# Designing a small helical binder for a Mor domain protein

The target is a Mor transcription activator domain-containing protein from Pseudomonadota, possibly just one domain of it. Its helical binding site mixes greasy leucine, methionine and valine side chains with polar and charged ones. A binder has to cover the former without stranding the latter away from water or a partner.

Target sequence: MGMRKHLTAAEAAVLDAVLPAGLTDEMRDVALCLYEALALEDSRAGQQQPAGDWLADLQRLARMAALQLQHLAREKGGRAIYLAKGVAMYLSARDRQMCDRFTGNNYRQLAAEFDLTEMRVRQIVDAWQREQFTRRQGLLPGLD

The starting binder has 64 residues and three helices: QKLLSPDELARRLAAIAARVEKENDDDVFSLPSPEAIESAYKRIVERFKDSSIYESLSRLVADA

Modelled complex:
Amino acid sequence: MGMRKHLTAAEAAVLDAVLPAGLTDEMRDVALCLYEALALEDSRAGQQQPAGDWLADLQRLARMAALQLQHLAREKGGRAIYLAKGVAMYLSARDRQMCDRFTGNNYRQLAAEFDLTEMRVRQIVDAWQREQFTRRQGLLPGLD
Amino acid sequence: QKLLSPDELARRLAAIAARVEKENDDDVFSLPSPEAIESAYKRIVERFKDSSIYESLSRLVADA
């Protein structure tokens, strides 16, 4: 086993630069786990300022973890949402149903109906609303 | 649903990694062999098998 349990904050930040801002803590932790699994196998892990070839390899591993997360999210029946970092995040069928029923301020009602915390409902709905606003501005494919 | 064993979870995570590499023109992976990737995943899932991260991974992968 390697001598290091975790990557440095700087090495972890490489992943954060790739991941979408709207991910749940659960999904972010999953992505970090996938990323660290591969990065910690490399003897270069543990650098406070990753640079050069190690930084490039960390960026490749970060893309890998993000794409694995995208693959897993897609298999849950969600629709693709393109985020600012270019990584699609799929909404589950339940989350999509919840967003369809949002009236503008019924966060607590939706939390109770879908057995989620109000904070989680806000995260999902606010990300969906940003997507709808961007689509209305003509910035995403498929607007008619 | 029943949680996947560490070996089964690691094997499935490695299979997803291979599929992602194939779908994205292999510039994603300049790093170790598929066997080394599966071994790396086995080590990390064993380390976290009593945590909420393990439950999350197992659930996501089983639904895939």
């Amino acid at each position: 086993m390697g001598m290091r349990k975790h990557l440095t904050a700087a090495e972890a930040a490489v992943l954060d630069a790739v991941l979408p801002a709207g991910l749940t803590d659960e999904m972010r932790d999953v992505a970090l786990c996938l990323y660290e699994a591969l990065a910690l196998e490399d003897s270069r892990a543990g650098q406070q300022q990753p640079a050069g070839d190690w930084l490039a390899d960390l960026q490749r591993l970060a893309r890998m973890a993000a794409l694995q997360l995208q693959h897993l999210a897609r298999e849950k029946g969600g629709r693709a949402i393109y985020l600012a970092k270019g990584v699609a995040m799929y909404l589950s069928a339940r989350d999509r149903q919840m967003c369809d029923r949002f009236t503008g301020n019924n966060y607590r009602q939706l939390a109770a109906e879908f057995d989620l915390t109000e904070m989680r409902v806000r995260q999902i709905v606010d990300a969906w609303q940003r997507e709808q606003f961007t689509r209305r501005q003509g910035l995403l494919p498929g607007l008619d | 649903q029943k949680l996947l064993s560490p070996d089964e979870l690691a094997r499935r995570l490695a299979a997803i990694a291979a599929r992602v590499e194939k779908e994205n023109d292999d510039d994603v992976f300049s790093l170790p062999s598929p066997e080394a990737i599966e071994s790396a995943y086995k080590r990390i899932v064993e380390r976290f098998k009593d945590s909420s991260i393990y439950e999350s991974l197992s659930r996501l992968v089983a639904d895939a």

Every structure and every change in binding here is computed, not measured. Each variant is built from, and compared with, the working design, meaning the best so far. Swapped positions always belong to the binder.

Variant 1. The swaps are F to L at position 48, S to P at 52 and A to V at 64. F48 grazes target C33, S52 has no steady partner, and A64, at the binder's end, rests on target E75. The prediction: probably a better binder. L48 still grazes C33, P52 stays clear, and V64 brushes target L72 and E75. These small contact changes do not explain the gain. All three swaps enter the working design.

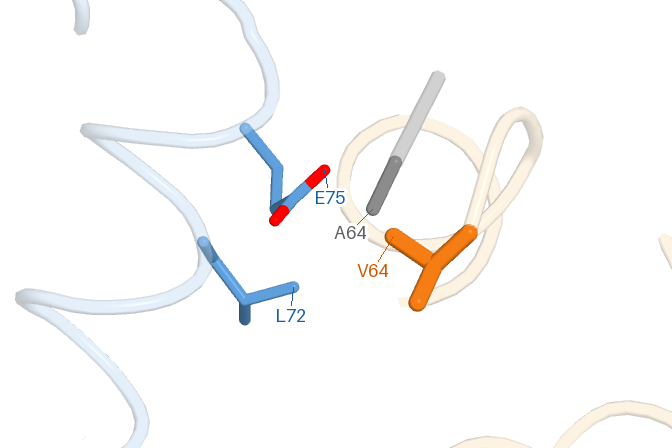
A to V at position 64 near target L72 and E75, with the old side chain gray, the new one orange and target residues blue. Here and below, any dashes link polar atoms that lie close in one sampled model; some don't hold up in repeat predictions, and the text doesn't count them.

Variant 2. Next come R to K at position 19, I to M at 44 and L to M at 60. R19, in helix 1, leans on target H71; I44, in helix 2, meets target C33, E36 and A37; L60, in helix 3, covers target M27, V30 and L72. From what the model says, the set likely enhances binding. K19 and M60 keep the same partners, while M44 holds only A37. Flexible methionine may fit more comfortably, but no single swap can be credited. All three are carried forward.

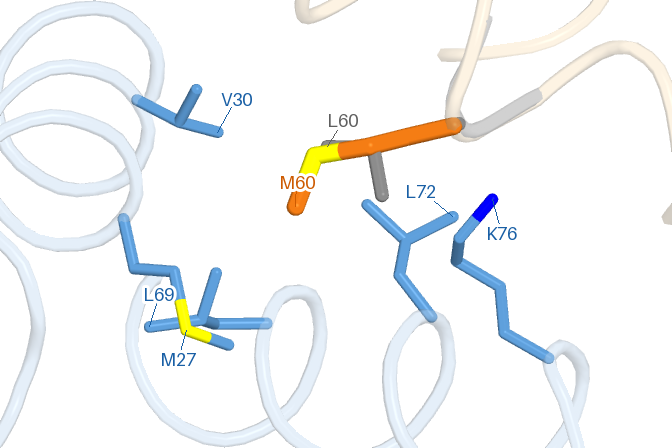
L to M at position 60, with target M27, V30, L69, L72 and K76.

Variant 3. This changes I to S at position 16, L to H at 31 and M to F at 44. I16 lies against target Q68, H71 and L72, loop residue L31 has no steady contact, and M44 touches target A37. Placed in the working design, the swaps are predicted to shift binding very unfavorably. S16 hydrogen-bonds to H71 but loses L72, F44 adds target C33 and E36, and H31 stays free. Binder L13 trades target L34 for a backbone hydrogen bond to Q68. Lost hydrophobic cover plausibly outweighs the new bonds, and the set is dropped.

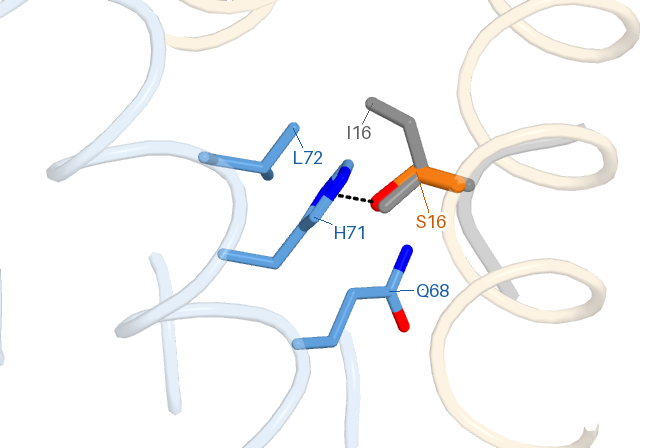
I to S at position 16, with target Q68, H71 and L72.

Variant 4. The swaps are I to Y at position 16, K to L at 19 and V to D at 28. I16 spans target Q68, H71 and L72, K19 meets H71, and loop residue V28 has no steady partner. The computed verdict: probably a worse binder. Y16 loses Q68, L19 keeps H71, and D28 finds nothing. Elsewhere, binder N24 leaves target L67 and binder V61 gains L72. With variant 3, this hints that position 16 suits a medium-sized aliphatic residue, though neither variant isolates it. None is kept.

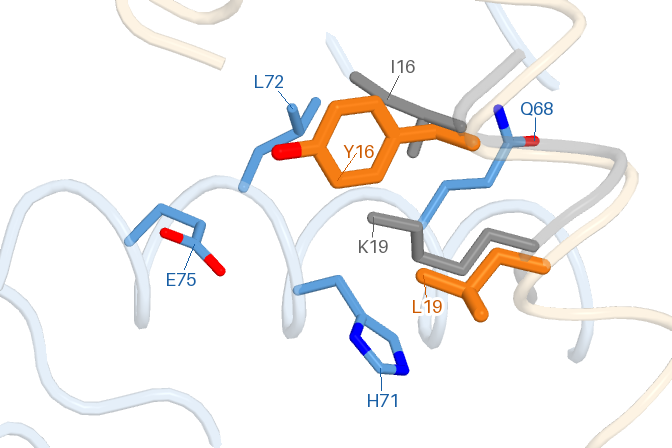
I to Y at position 16 and K to L at 19, with target Q68, H71, L72 and E75.

Variant 5. The only swap is Y to I at position 41, in helix 2. Y41 sits against target L34, A37 and L38 and hydrogen-bonds to Q68. From what the model says, this likely diminishes binding greatly. I41 makes no steady contact, the binder shifts, and target L34 is now touched by binder M44 and no longer by L13. Isoleucine is greasy, but apparently lacks the reach to replace the ring and its hydroxyl. Y41 stays.

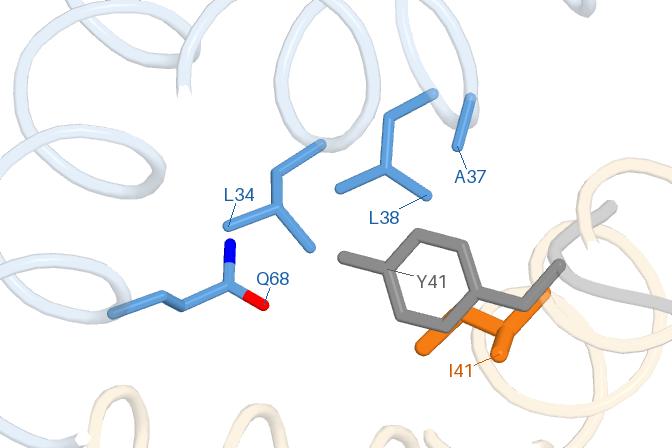
Y to I at position 41, with target L34, A37, L38 and Q68.

Variant 6. Three glutamates arrive: A to E at position 17, D to E at 26 and R to E at 59. A17 brushes target M64 and Q68, binder D26 has no steady partner, and R59 forms a salt bridge with target E26. In the working design, these are expected to shift binding very unfavorably. The binder cannot be placed reliably, so new contacts are unknown. Reversing the charge opposite target E26 and putting an acid beside M64 are both plausible causes. The set is discarded.

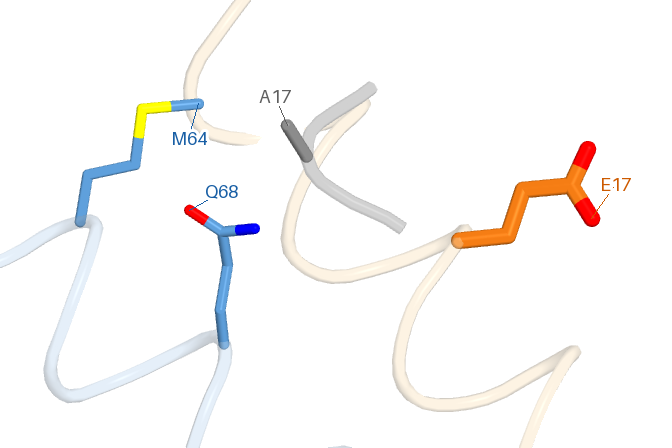
A to E at position 17, laid onto the earlier pose, with target M64 and Q68.

Variant 7. This swaps F to L at position 29, in the loop after helix 1, where F29 only grazes target R60. The prediction: probably a neutral change. L29 has no steady contact, suggesting that the ring contributes little in this design. F29 is retained.

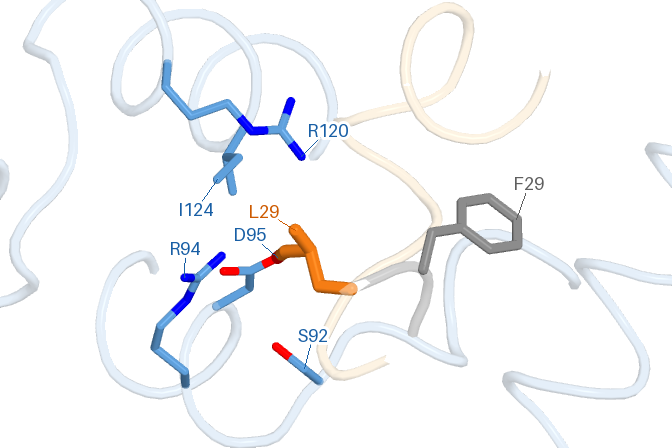
F to L at position 29, with the old binder laid onto the new pose and target S92, R94, D95, R120 and I124 drawn.

Variant 8. The swaps are D to S at position 27, Y to F at 41 and V to G at 64. D27 has no steady partner, Y41 covers target L34, A37 and L38 while bonding to Q68, and V64 rests on target E75. From what the model says, the set likely diminishes binding. F41 keeps the hydrophobic contacts but cannot make the hydrogen bond, G64 loses E75, and S27 brushes target R60. The hydroxyl may matter, though the other swaps could share the blame. All are dropped.

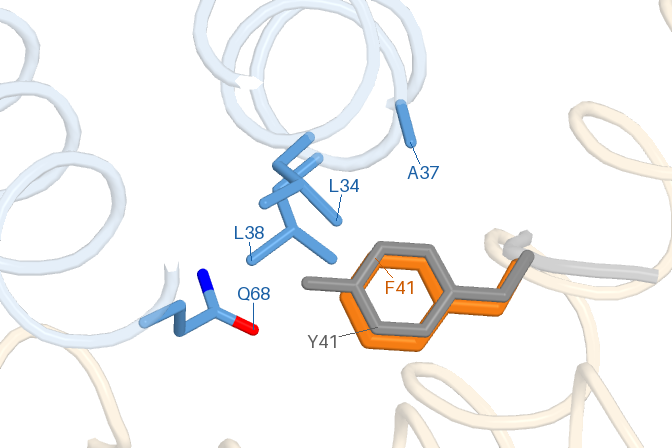
Y to F at position 41, with target L34, A37, L38 and Q68.

Variant 9. Helix 3 takes I to L at position 53, S to F at 56 and M to L at 60. I53 touches target D29 and C33, S56 hydrogen-bonds to target E26, and M60 covers target M27, V30 and L72. Placed in the working design, they leave predicted binding about where it was. The binder shifts: F56 spreads over E26, M27 and V30, while L60 exchanges V30 for target K76 and I81. L53 loses C33, and both the hydrogen bond and binder R59's salt bridge to E26 disappear. New packing may offset lost polar pairing. The working design stands.

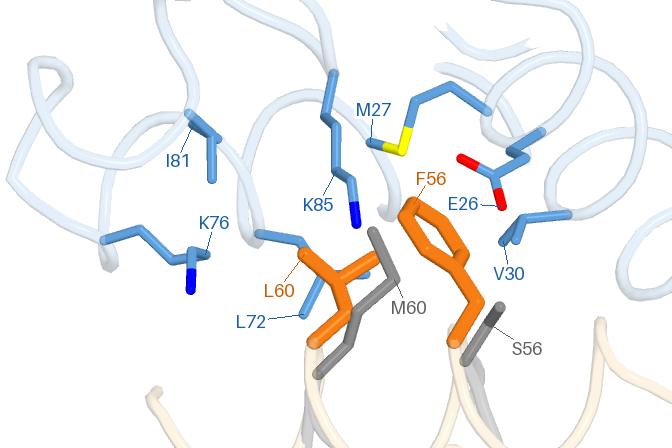
M to L at position 60 and S to F at 56, with target residues including E26, M27, V30 and L72.

Variant 10. This swaps D to N at position 25, a loop residue with no steady target contact. The computed verdict: probably a neutral change. N25 is equally unengaged, although binder M60 picks up target K76. The charge here seems unimportant, and D25 stays.

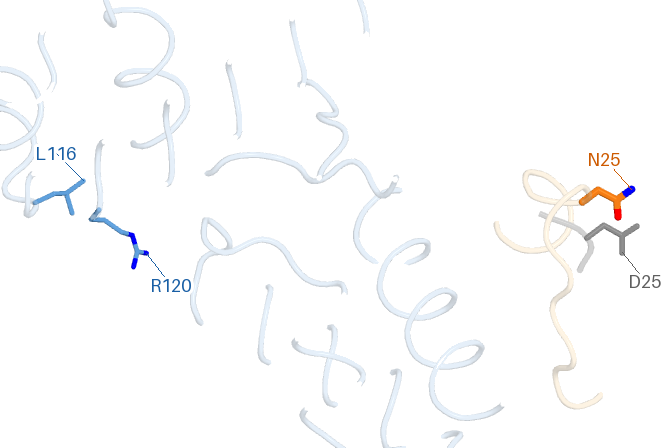
D to N at position 25, with target L116 and R120.

Variant 11. The swaps are A to Q at position 17, D to N at 26 and L to Y at 57. A17 brushes target M64 and Q68, D26 has no steady partner, and L57, in helix 3, lies on target V30. From what the model says, binding likely diminishes greatly. Q17 meets M64, N26 stays free, and Y57 contacts target V30, C33 and L34, hydrogen-bonding to the backbone of V30 and L34. But the binder shifts, its V20 leaving target Q68 and its R59 losing target E26. The larger side chains may pry the interface out of register, so added contacts need not help. None is kept.

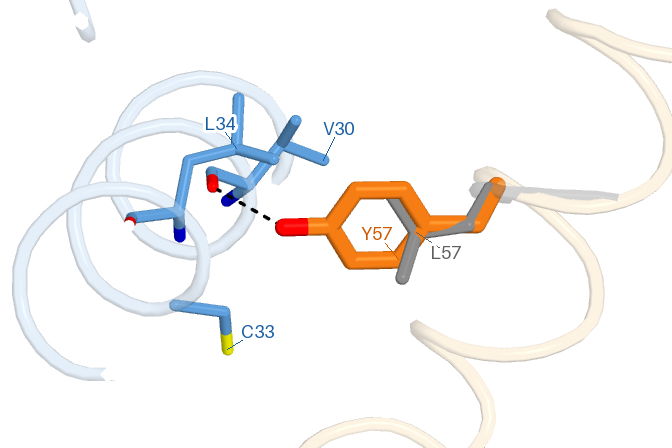
L to Y at position 57, with target V30, C33 and L34.

Variant 12. The only swap is I to V at position 37, in helix 2, where I37 touches target L38. Placed in the working design, it is predicted to shift binding favorably. V37 keeps L38 with one carbon fewer. Binder L13 gains a backbone hydrogen bond to target Q68 and binder S30 bonds to target D57, while binder N24 leaves target L67. The smaller side chain may let helix 1 and the loop settle better. V37 joins the working design.

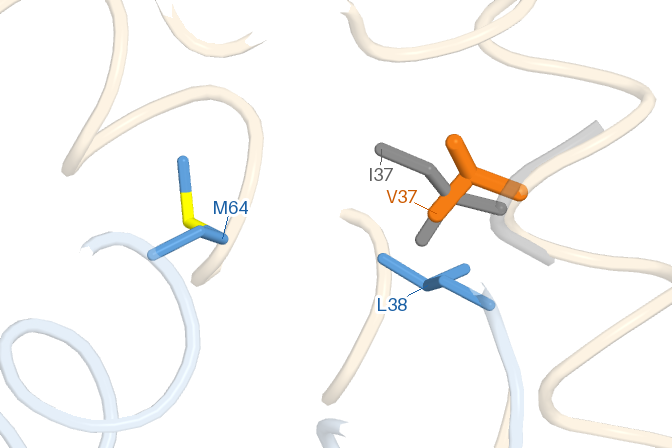
I to V at position 37, with target L38 and M64.

Variant 13. This changes S to R at position 30, L to F at 31 and M to E at 60. S30 bonds to target D57, L31 now lies on target M64, and M60 covers target M27, V30, L72 and K76. The prediction: probably a worse binder. R30 finds no partner, F31 moves to target L38, and E60 loses V30 and L72 while sitting near the like charge of target E26. An acid seems ill-suited to this greasy patch, though the loop's contacts also rearrange. The set is dropped.

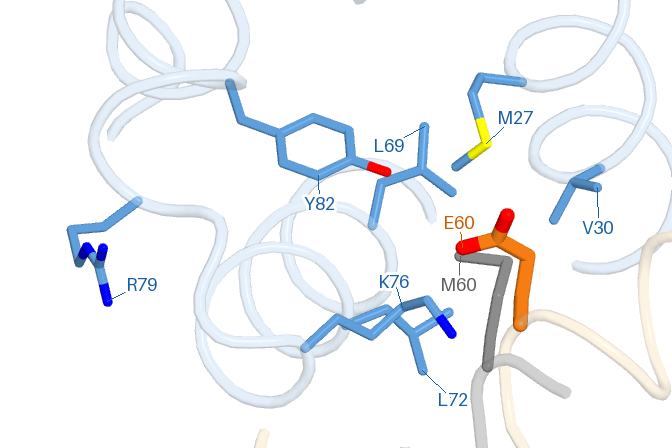
M to E at position 60, with target residues including M27, V30, L72 and K76.

Variant 14. The swaps are E to A at position 23, F to E at 29 and A to S at 62. E23 and A62 have no steady partners, but F29 now nestles against target R63, M64 and L67. From what the model says, the set likely diminishes binding. None of the new residues holds the target, and binder V28 and S30 lose target R60 and D57, while L13 loses its bond to Q68. The ring, seemingly dispensable in variant 7, may now anchor the loop. F29 and the others stay.

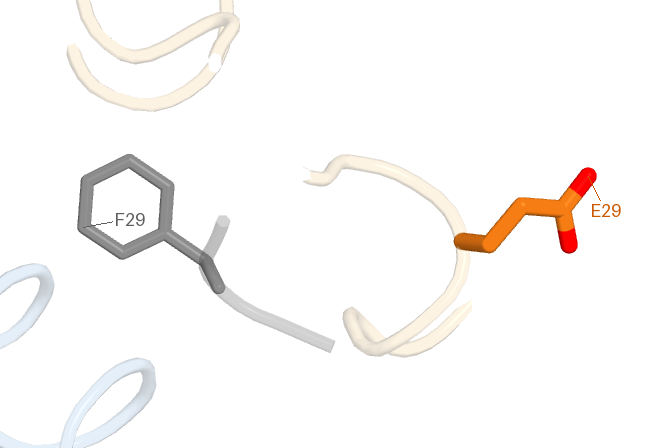
F to E at position 29, with no target residue near enough to draw.

Variant 15. Here the swaps are V to I at position 20, S to G at 30 and S to R at 56. V20, in helix 1, contacts target M64, L67 and Q68; S30 bonds to target D57, and S56 to target E26. In the working design, they leave computed binding roughly unchanged. I20 keeps the same partners, G30 loses its bond, and R56 forms a salt bridge with E26 and touches target M27. Binder I16, V37 and I53 lose target L72, L38 and D29, respectively. Gains and losses perhaps cancel, and nothing is carried forward.

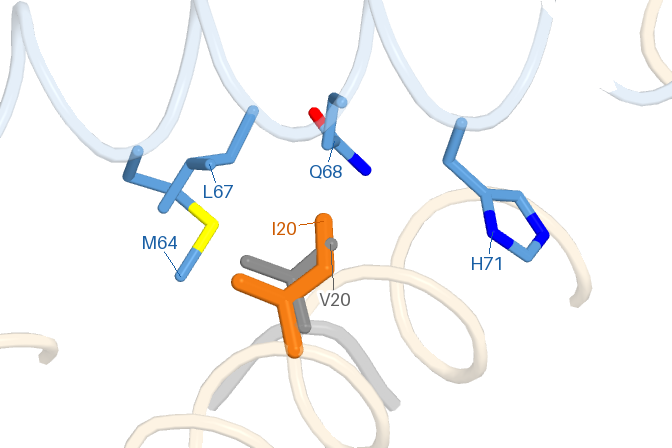
V to I at position 20, with target M64, L67, Q68 and H71.

Variant 16. The swaps are A to T at position 17, F to I at 29 and L to H at 31. A17 brushes target M64 and Q68, F29 meets target R63, M64 and L67, and L31 rests on M64. The computed verdict: probably a worse binder. T17 hydrogen-bonds to Q68, but I29 disengages and H31 only grazes target L38. Binder I16 loses target Q68 and L72. Scattered new contacts apparently fail to replace the loop's hydrophobic grip. The set is discarded.

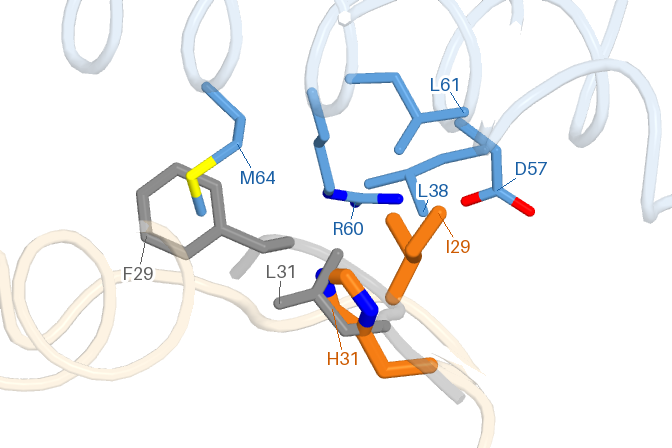
F to I at position 29 and L to H at 31, with target L38, D57, R60, L61 and M64.

The best design overall is variant 12, carrying K19, V37, M44, L48, P52, M60 and V64. It is predicted to bind far better than the start, with a confidently modelled interface.

Final sequence: QKLLSPDELARRLAAIAAKVEKENDDDVFSLPSPEAVESAYKRMVERLKDSPIYESLSRMVADV

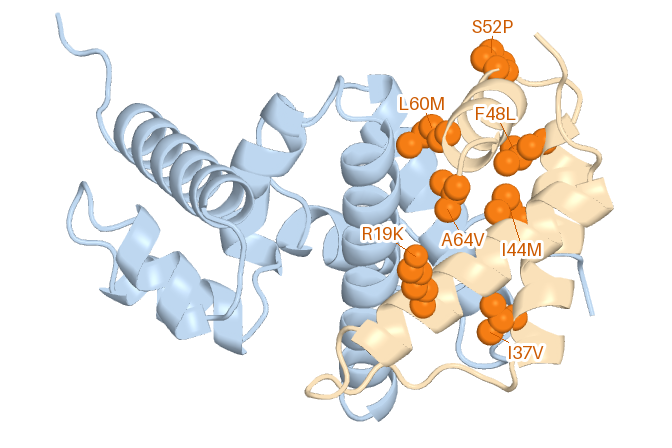
The final complex, with the target pale blue, the binder pale orange and the changed side chains as orange spheres.

The predictions favor a hydrophobic center with well-placed polar partners. The clearest evidence comes from single swaps: binder position 41 wants tyrosine, reaching target L34, A37, L38 and Q68, and position 37 prefers valine to isoleucine beside target L38.

The rest is inferred from grouped swaps and contacts. The predictions favor aliphatic residues at binder positions 16 and 20 along target M64 to L72, leucine at 57 on target V30, and methionine or leucine at 60 over target M27 and L72. In the final loop, binder F29 and L31 cover target M64. Charged target residues are met by complementary partners: E26 by binder S56 and R59, E41 by R43, D57 by S30, R63 by D27 and K76 by D63.

The predictions argue against shortening Y41 and, less directly, against acids at binder positions 59 and 60, enlarging A17 or L57, or replacing the greasy residues at 16, 29 and 31 with polar ones. An extra hydrogen bond is a poor expected bargain when it disturbs the packing around it.